# Design review: an antibody Fv against a Bacteroidota helix-turn-helix transcriptional regulator

Target sequence: MNDKAYTKWEEMSDKSLLDTIGDFIQSHRLTQNKTQNQVAKDAGISRSTLSLLERGEKVRIDSLIQVLRVLHLLYIMDVFKIQQEISPIEYAKIKKKQRKQASHPKSKNNKKTDVEW

Starting Fv: VH: DVQLQESGPSLVKPSQTLSLTCSVTGDSKNIHYWSWIRKFPGNRLEYMGYVRRSGWTLYNPSLKSRISITRDTSKNQYYLDLNSVTTEDTATYYCANLDDGYWGQGTLVTVSA VL: DIVLTQSPATLSVTPGNSVSLSCRASQSIDDDLHWYQQKSHESPRLLIKYASELESGIPSRFRGRGRGTRFRLSINSVETEDFGMYFCQQDALGVATFGGGTKLEIK

The site on this regulator spanned helical residues and a loop. In the starting model, heavy-chain CDR-H2 faced target D19, D23, Q26 and S27, while the light chain met the target's N33–T35 loop, N37 and R47. Numbering is sequential along each chain rather than by an antibody scheme.

All structures and binding outcomes here were computed, not measured. Each candidate was built on the best design so far, called the parent, and compared with it.

## CDR-H2 and the light-chain loops

The first candidate, heavy-chain S54Y + light-chain D31A + light-chain L93I, was predicted to bind far more weakly. In the parent, heavy-chain S54 hydrogen-bonded to target D23, light-chain D31 did the same to target N37, and light-chain L93 lay against the target loop. The variant could not be placed reliably. Crowding by tyrosine or alanine's inability to make a side-chain hydrogen bond might have contributed, but neither was tested alone.

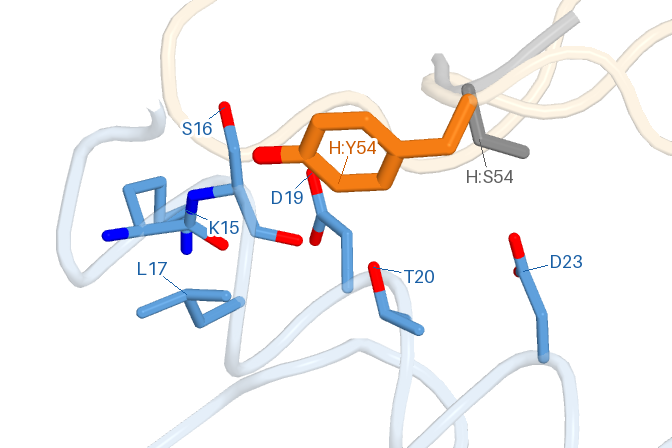
Heavy-chain S54Y is laid onto the parent's pose near target D19, T20 and D23, with the old side chain gray, the new one orange and target residues blue. Each close-up shows one of several predicted models, with close polar atoms joined by dashes; the text counts only contacts that most of the models share.

Heavy-chain W56P left computed binding about level. Tryptophan had rested on target S27, whereas proline rested on D23, and heavy-chain R53 lost its packing against target D19. The large aromatic ring appeared dispensable, but the parent was retained.

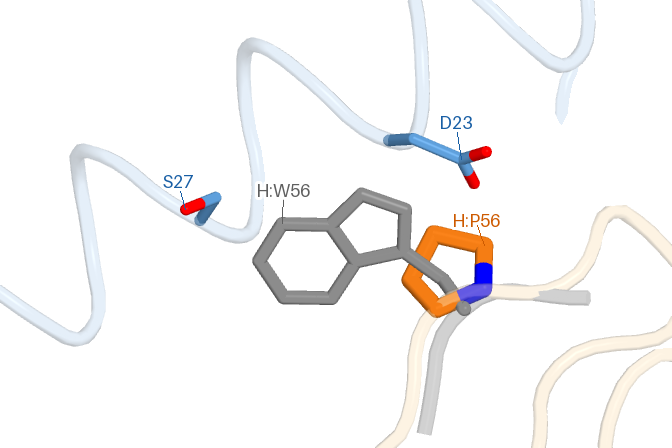
Heavy-chain W56P is shown with target D23 and S27.

With light-chain D32T, the modelled interaction got stronger. The CDR-L1 aspartate had grazed target T35, N37 and R47, and threonine only brushed N37, so the contacts did not explain the gain. A neutral side chain may have been cheaper to shield from water than a carboxylate without a firm partner. This candidate became the parent.

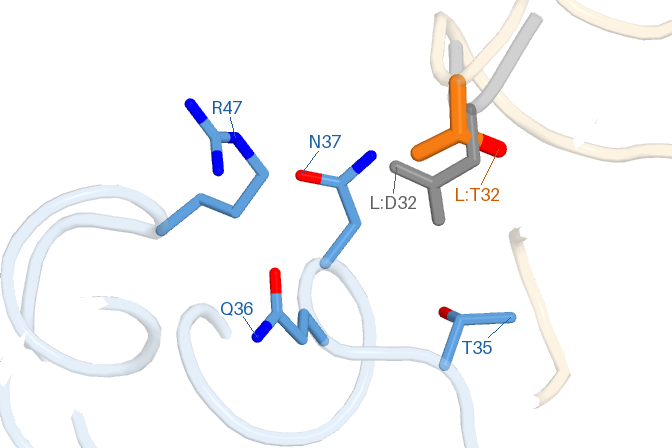
Light-chain D32T is shown with target T35, N37 and R47.

## The heavy chain opposite target D19, D23 and Q26

Heavy-chain Y50D + S54N + D99E sent computed binding sharply down. Heavy-chain Y50 and S54 had hydrogen-bonded to target Q26 and D23 respectively, while heavy-chain D99 only skimmed target R55. No dependable binding geometry emerged. Aspartate may have been too short to replace tyrosine, although the individual effects could not be separated.

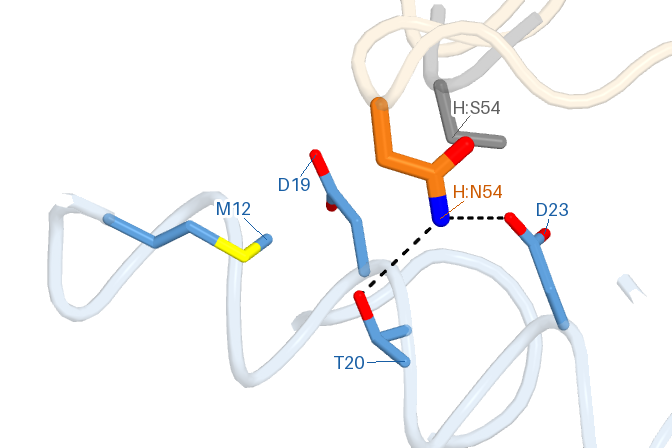
Heavy-chain S54N is shown with target D19, T20 and D23.

Heavy-chain W56L was predicted to be harmless. Tryptophan's packing on target Q26 and S27 gave way to leucine's on D23. As with proline, a smaller nonpolar side chain seemed sufficient, and the parent stayed.

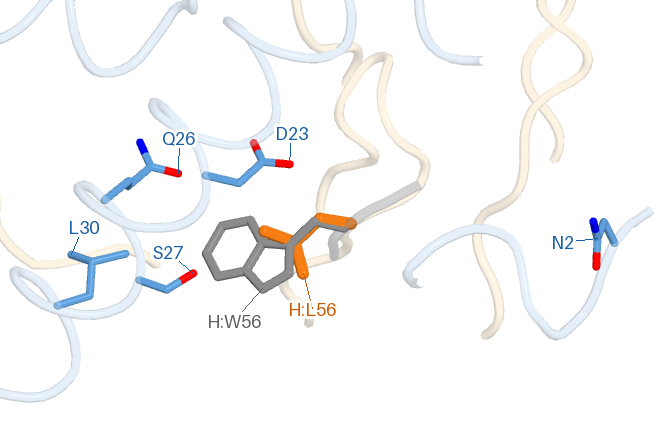
Heavy-chain W56L is shown with target D23, Q26 and S27.

After heavy-chain R53I, the Fv was expected to be a much weaker binder. Arginine had formed a salt bridge with target D19, despite lying near the positive charge of target K15. With isoleucine, which cannot pair with a carboxylate, the model found no convincing pose. This single substitution suggested that the salt bridge outweighed the nearby repulsion.

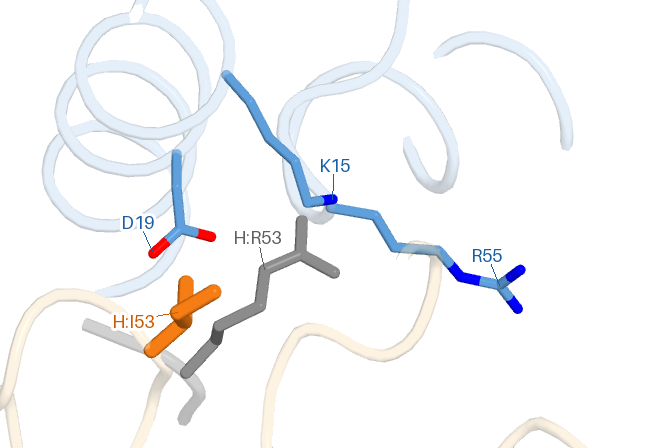
Heavy-chain R53I is shown with target K15, D19 and R55.

## CDR-L3, CDR-H1 and their surroundings

Computed binding went up with heavy-chain D99E + light-chain E55M + light-chain A92V. Light-chain A92 had only grazed target R29, K34 and T35, whereas valine's branched side chain settled against T35. Heavy-chain residue 99 lost its faint contact with target R55, and light-chain residue 55 had no lasting contact before or after. Elsewhere, heavy-chain Y33 gained a hydrogen bond to target Q26 and packing on Q26 and R55. Closer packing was a plausible cause, though no substitution could be credited alone. All three were carried forward.

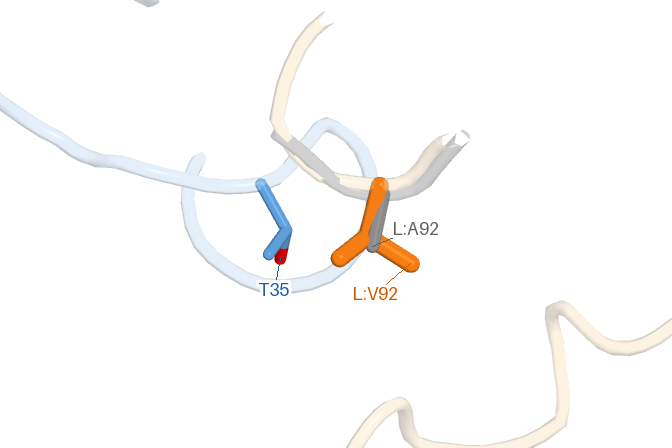
Light-chain A92V is shown with target T35.

The next candidate, heavy-chain Y33Q + heavy-chain W56L + light-chain L33V, was predicted to bind more tightly and became the parent. Glutamine gave up the tyrosine's recently gained contacts, keeping only a light touch on target Q26. Heavy-chain L56 packed on target D23, where tryptophan had covered both D23 and S27. Light-chain residue 33 made no persistent target contact in either form. These contacts did not account for the improvement, and heavy-chain W56L alone had made little difference in an earlier parent.

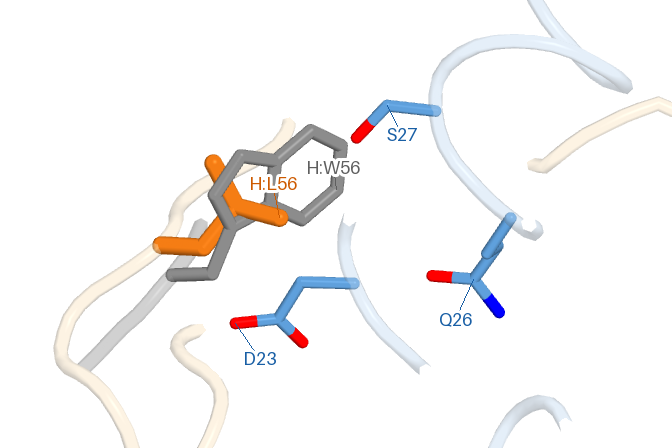
Heavy-chain W56L is shown with target D23, Q26 and S27.

## The CDR-H2 arginines and the tip of CDR-L3

Heavy-chain N30Y + R52Y + R53H made the modelled interaction much weaker. Heavy-chain N30 had been marginal, just reaching target K15. Heavy-chain R52, however, had formed a salt bridge with target D23 and hydrogen bonds to Q26 and the E54 backbone, while heavy-chain R53 paired with target D19. The variant's placement was uncertain. Losing both positive charges opposite an acidic patch was the likely problem, since tyrosine is neutral and histidine mostly so.

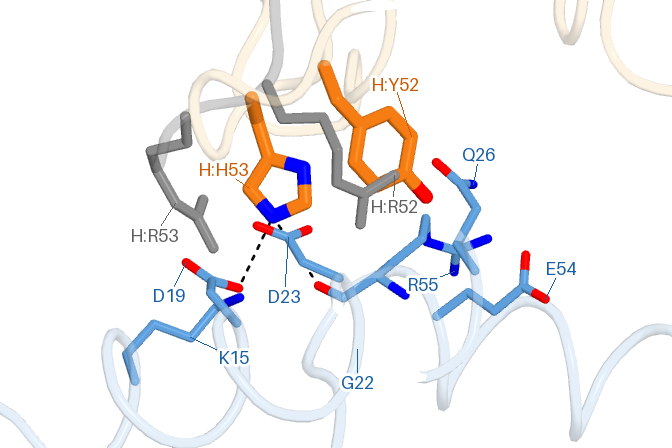
Heavy-chain R52Y + R53H is shown with target D19, D23, Q26 and E54.

Heavy-chain R53S + light-chain L93G + light-chain G94L was predicted to be very harmful. Serine removed the charge that paired with target D19, glycine removed the side chain lying along target N33, K34 and T35, and leucine added bulk where light-chain G94 had brushed target L30. The complex again could not be modelled with confidence. Given heavy-chain R53I, losing the arginine might have been enough, so little could be concluded about the light-chain substitutions.

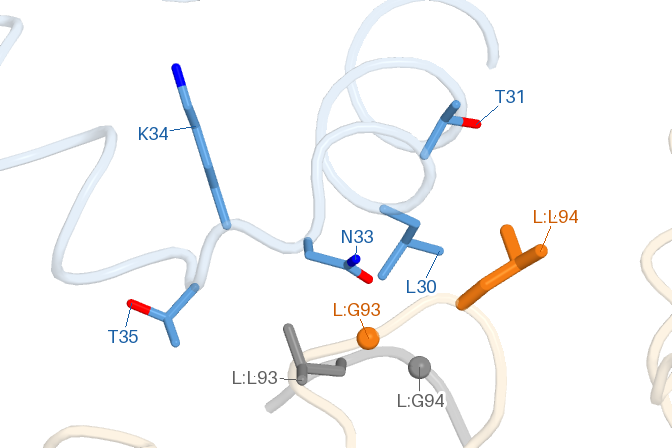
Light-chain L93G + G94L is shown with target L30, N33, K34 and T35.

## Around target D23, R55 and L30

Computed binding fell steeply with heavy-chain L56E. Glutamate still packed on target D23, as leucine had, but it brought a negative charge next to that carboxylate. Repulsion was the natural explanation at a position that had accepted tryptophan, proline and leucine.

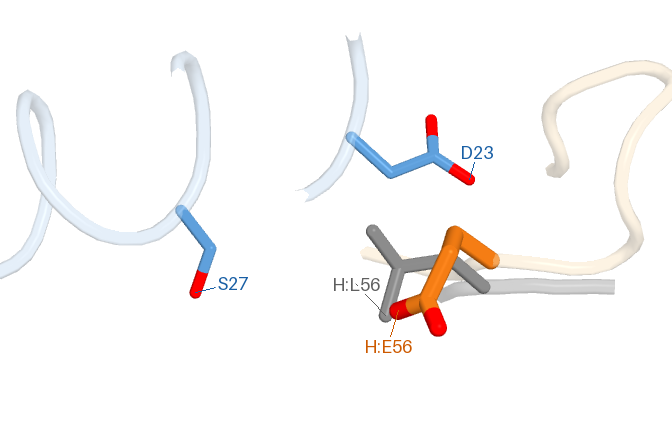
Heavy-chain L56E is shown with target D23 and S27.

Heavy-chain H32N hardly altered the modelled interaction. Histidine had packed on target R55, while the smaller asparagine made only glancing contact with D19, E54 and R55. The ring's packing apparently contributed little, and the parent was kept.

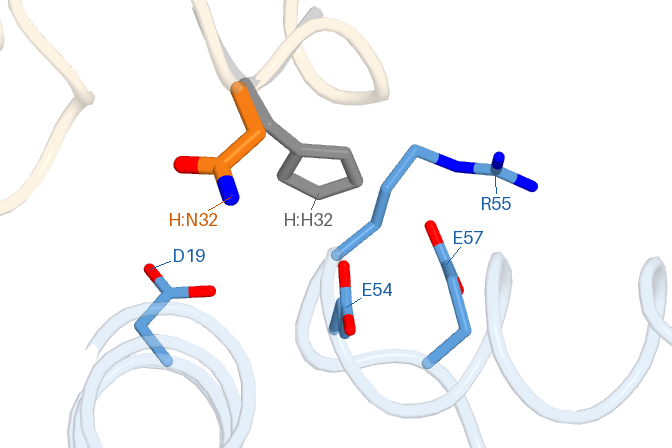
Heavy-chain H32N is shown with target D19, E54 and R55.

Heavy-chain S54T was expected to bind about as well as the parent. Threonine preserved serine's hydroxyl and its hydrogen bond to target D23, and added packing on D19 and D23. The extra methyl group seemed to fit without a clear benefit, so serine remained.

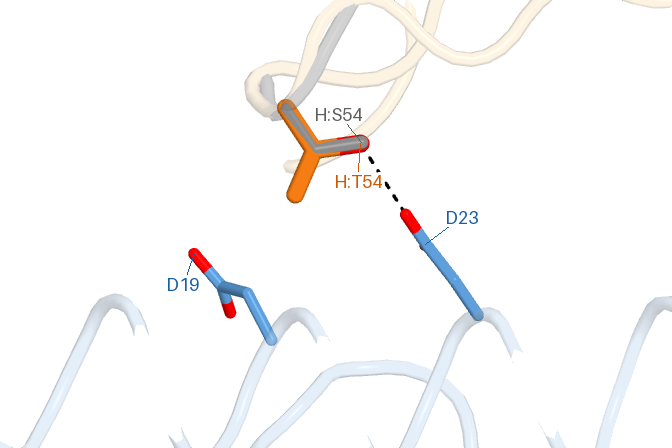
Heavy-chain S54T is shown with target D19 and D23.

With heavy-chain L56D, the Fv was predicted to bind much more weakly. Leucine's packing on target D23 was replaced by a close approach of like charges, and new packing of heavy-chain R52 on that residue did not compensate. Both acidic side chains had now fared similarly, pointing to charge rather than length.

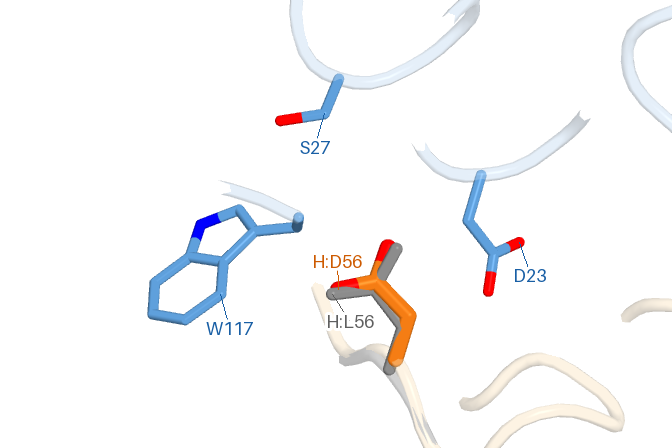
Heavy-chain L56D is shown with target D23 and S27.

Heavy-chain Y50H + heavy-chain L56D + light-chain G94R gave an Fv expected to be a weaker binder. Histidine lost the tyrosine's hydrogen bond to target Q26, and aspartate again sat near target D23, on which heavy-chain R52 gained packing. Light-chain T32 lost a hydrogen bond to target N37 that it made in this parent. Meanwhile, light-chain R94 packed on target L30, which glycine had only skimmed, and hydrogen-bonded to target T31. The decline was smaller than with heavy-chain L56D alone, so the arginine may have offset some of it, but it was never tested separately.

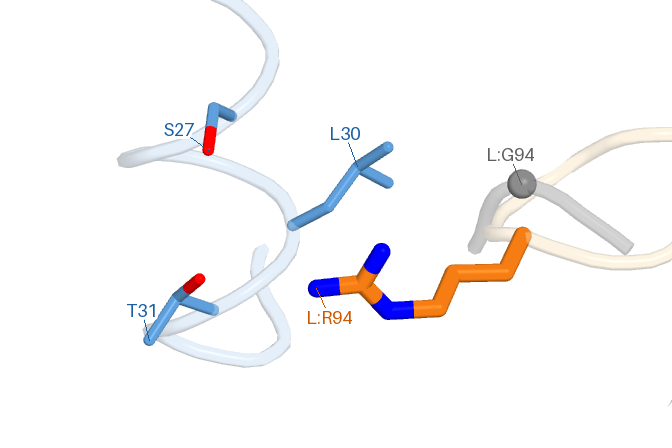
Light-chain G94R is shown with target L30 and T31.

## The assembled interface

The best design was the parent established by heavy-chain Y33Q + heavy-chain W56L + light-chain L33V. It also carried heavy-chain D99E and light-chain D32T + E55M + A92V. It was predicted to bind far more tightly than the starting Fv, although confidence in its modelled interface was only moderate.

Final Fv: VH: DVQLQESGPSLVKPSQTLSLTCSVTGDSKNIHQWSWIRKFPGNRLEYMGYVRRSGLTLYNPSLKSRISITRDTSKNQYYLDLNSVTTEDTATYYCANLEDGYWGQGTLVTVSA VL: DIVLTQSPATLSVTPGNSVSLSCRASQSIDDTVHWYQQKSHESPRLLIKYASELMSGIPSRFRGRGRGTRFRLSINSVETEDFGMYFCQQDVLGVATFGGGTKLEIK

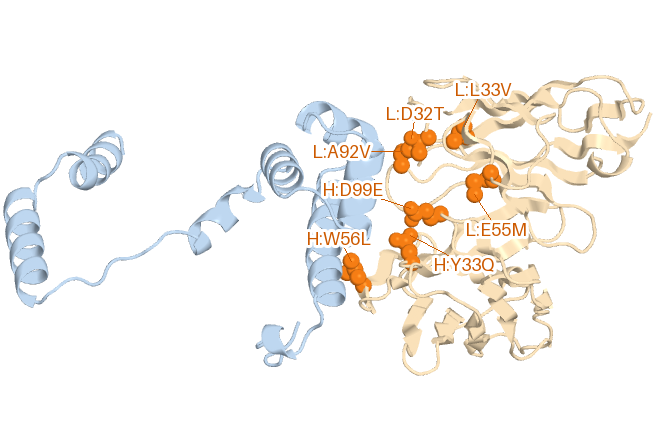
The whole final complex is shown with the target pale blue, the binder pale orange and side chains that differ from the start as orange spheres.

The predictions favored positive charge opposite the target's acidic patch: heavy-chain R53 for target D19 and, on less direct evidence, heavy-chain R52 for target D23. Around these, the models supported a small hydroxyl side chain at heavy-chain 54, an uncharged, nonpolar one at heavy-chain 56, and heavy-chain Y50 reaching target Q26. Heavy-chain 32 accepted either histidine or asparagine.

On the light chain, the predictions preferred threonine to aspartate at position 32, beside target N37. Light-chain V92 and L93 supplied nonpolar packing against the target loop, and light-chain Y50 met target R47, though their individual contributions remained untested. The clearest things to avoid, according to the predictions, were losing heavy-chain R53 and placing an acidic residue at heavy-chain 56.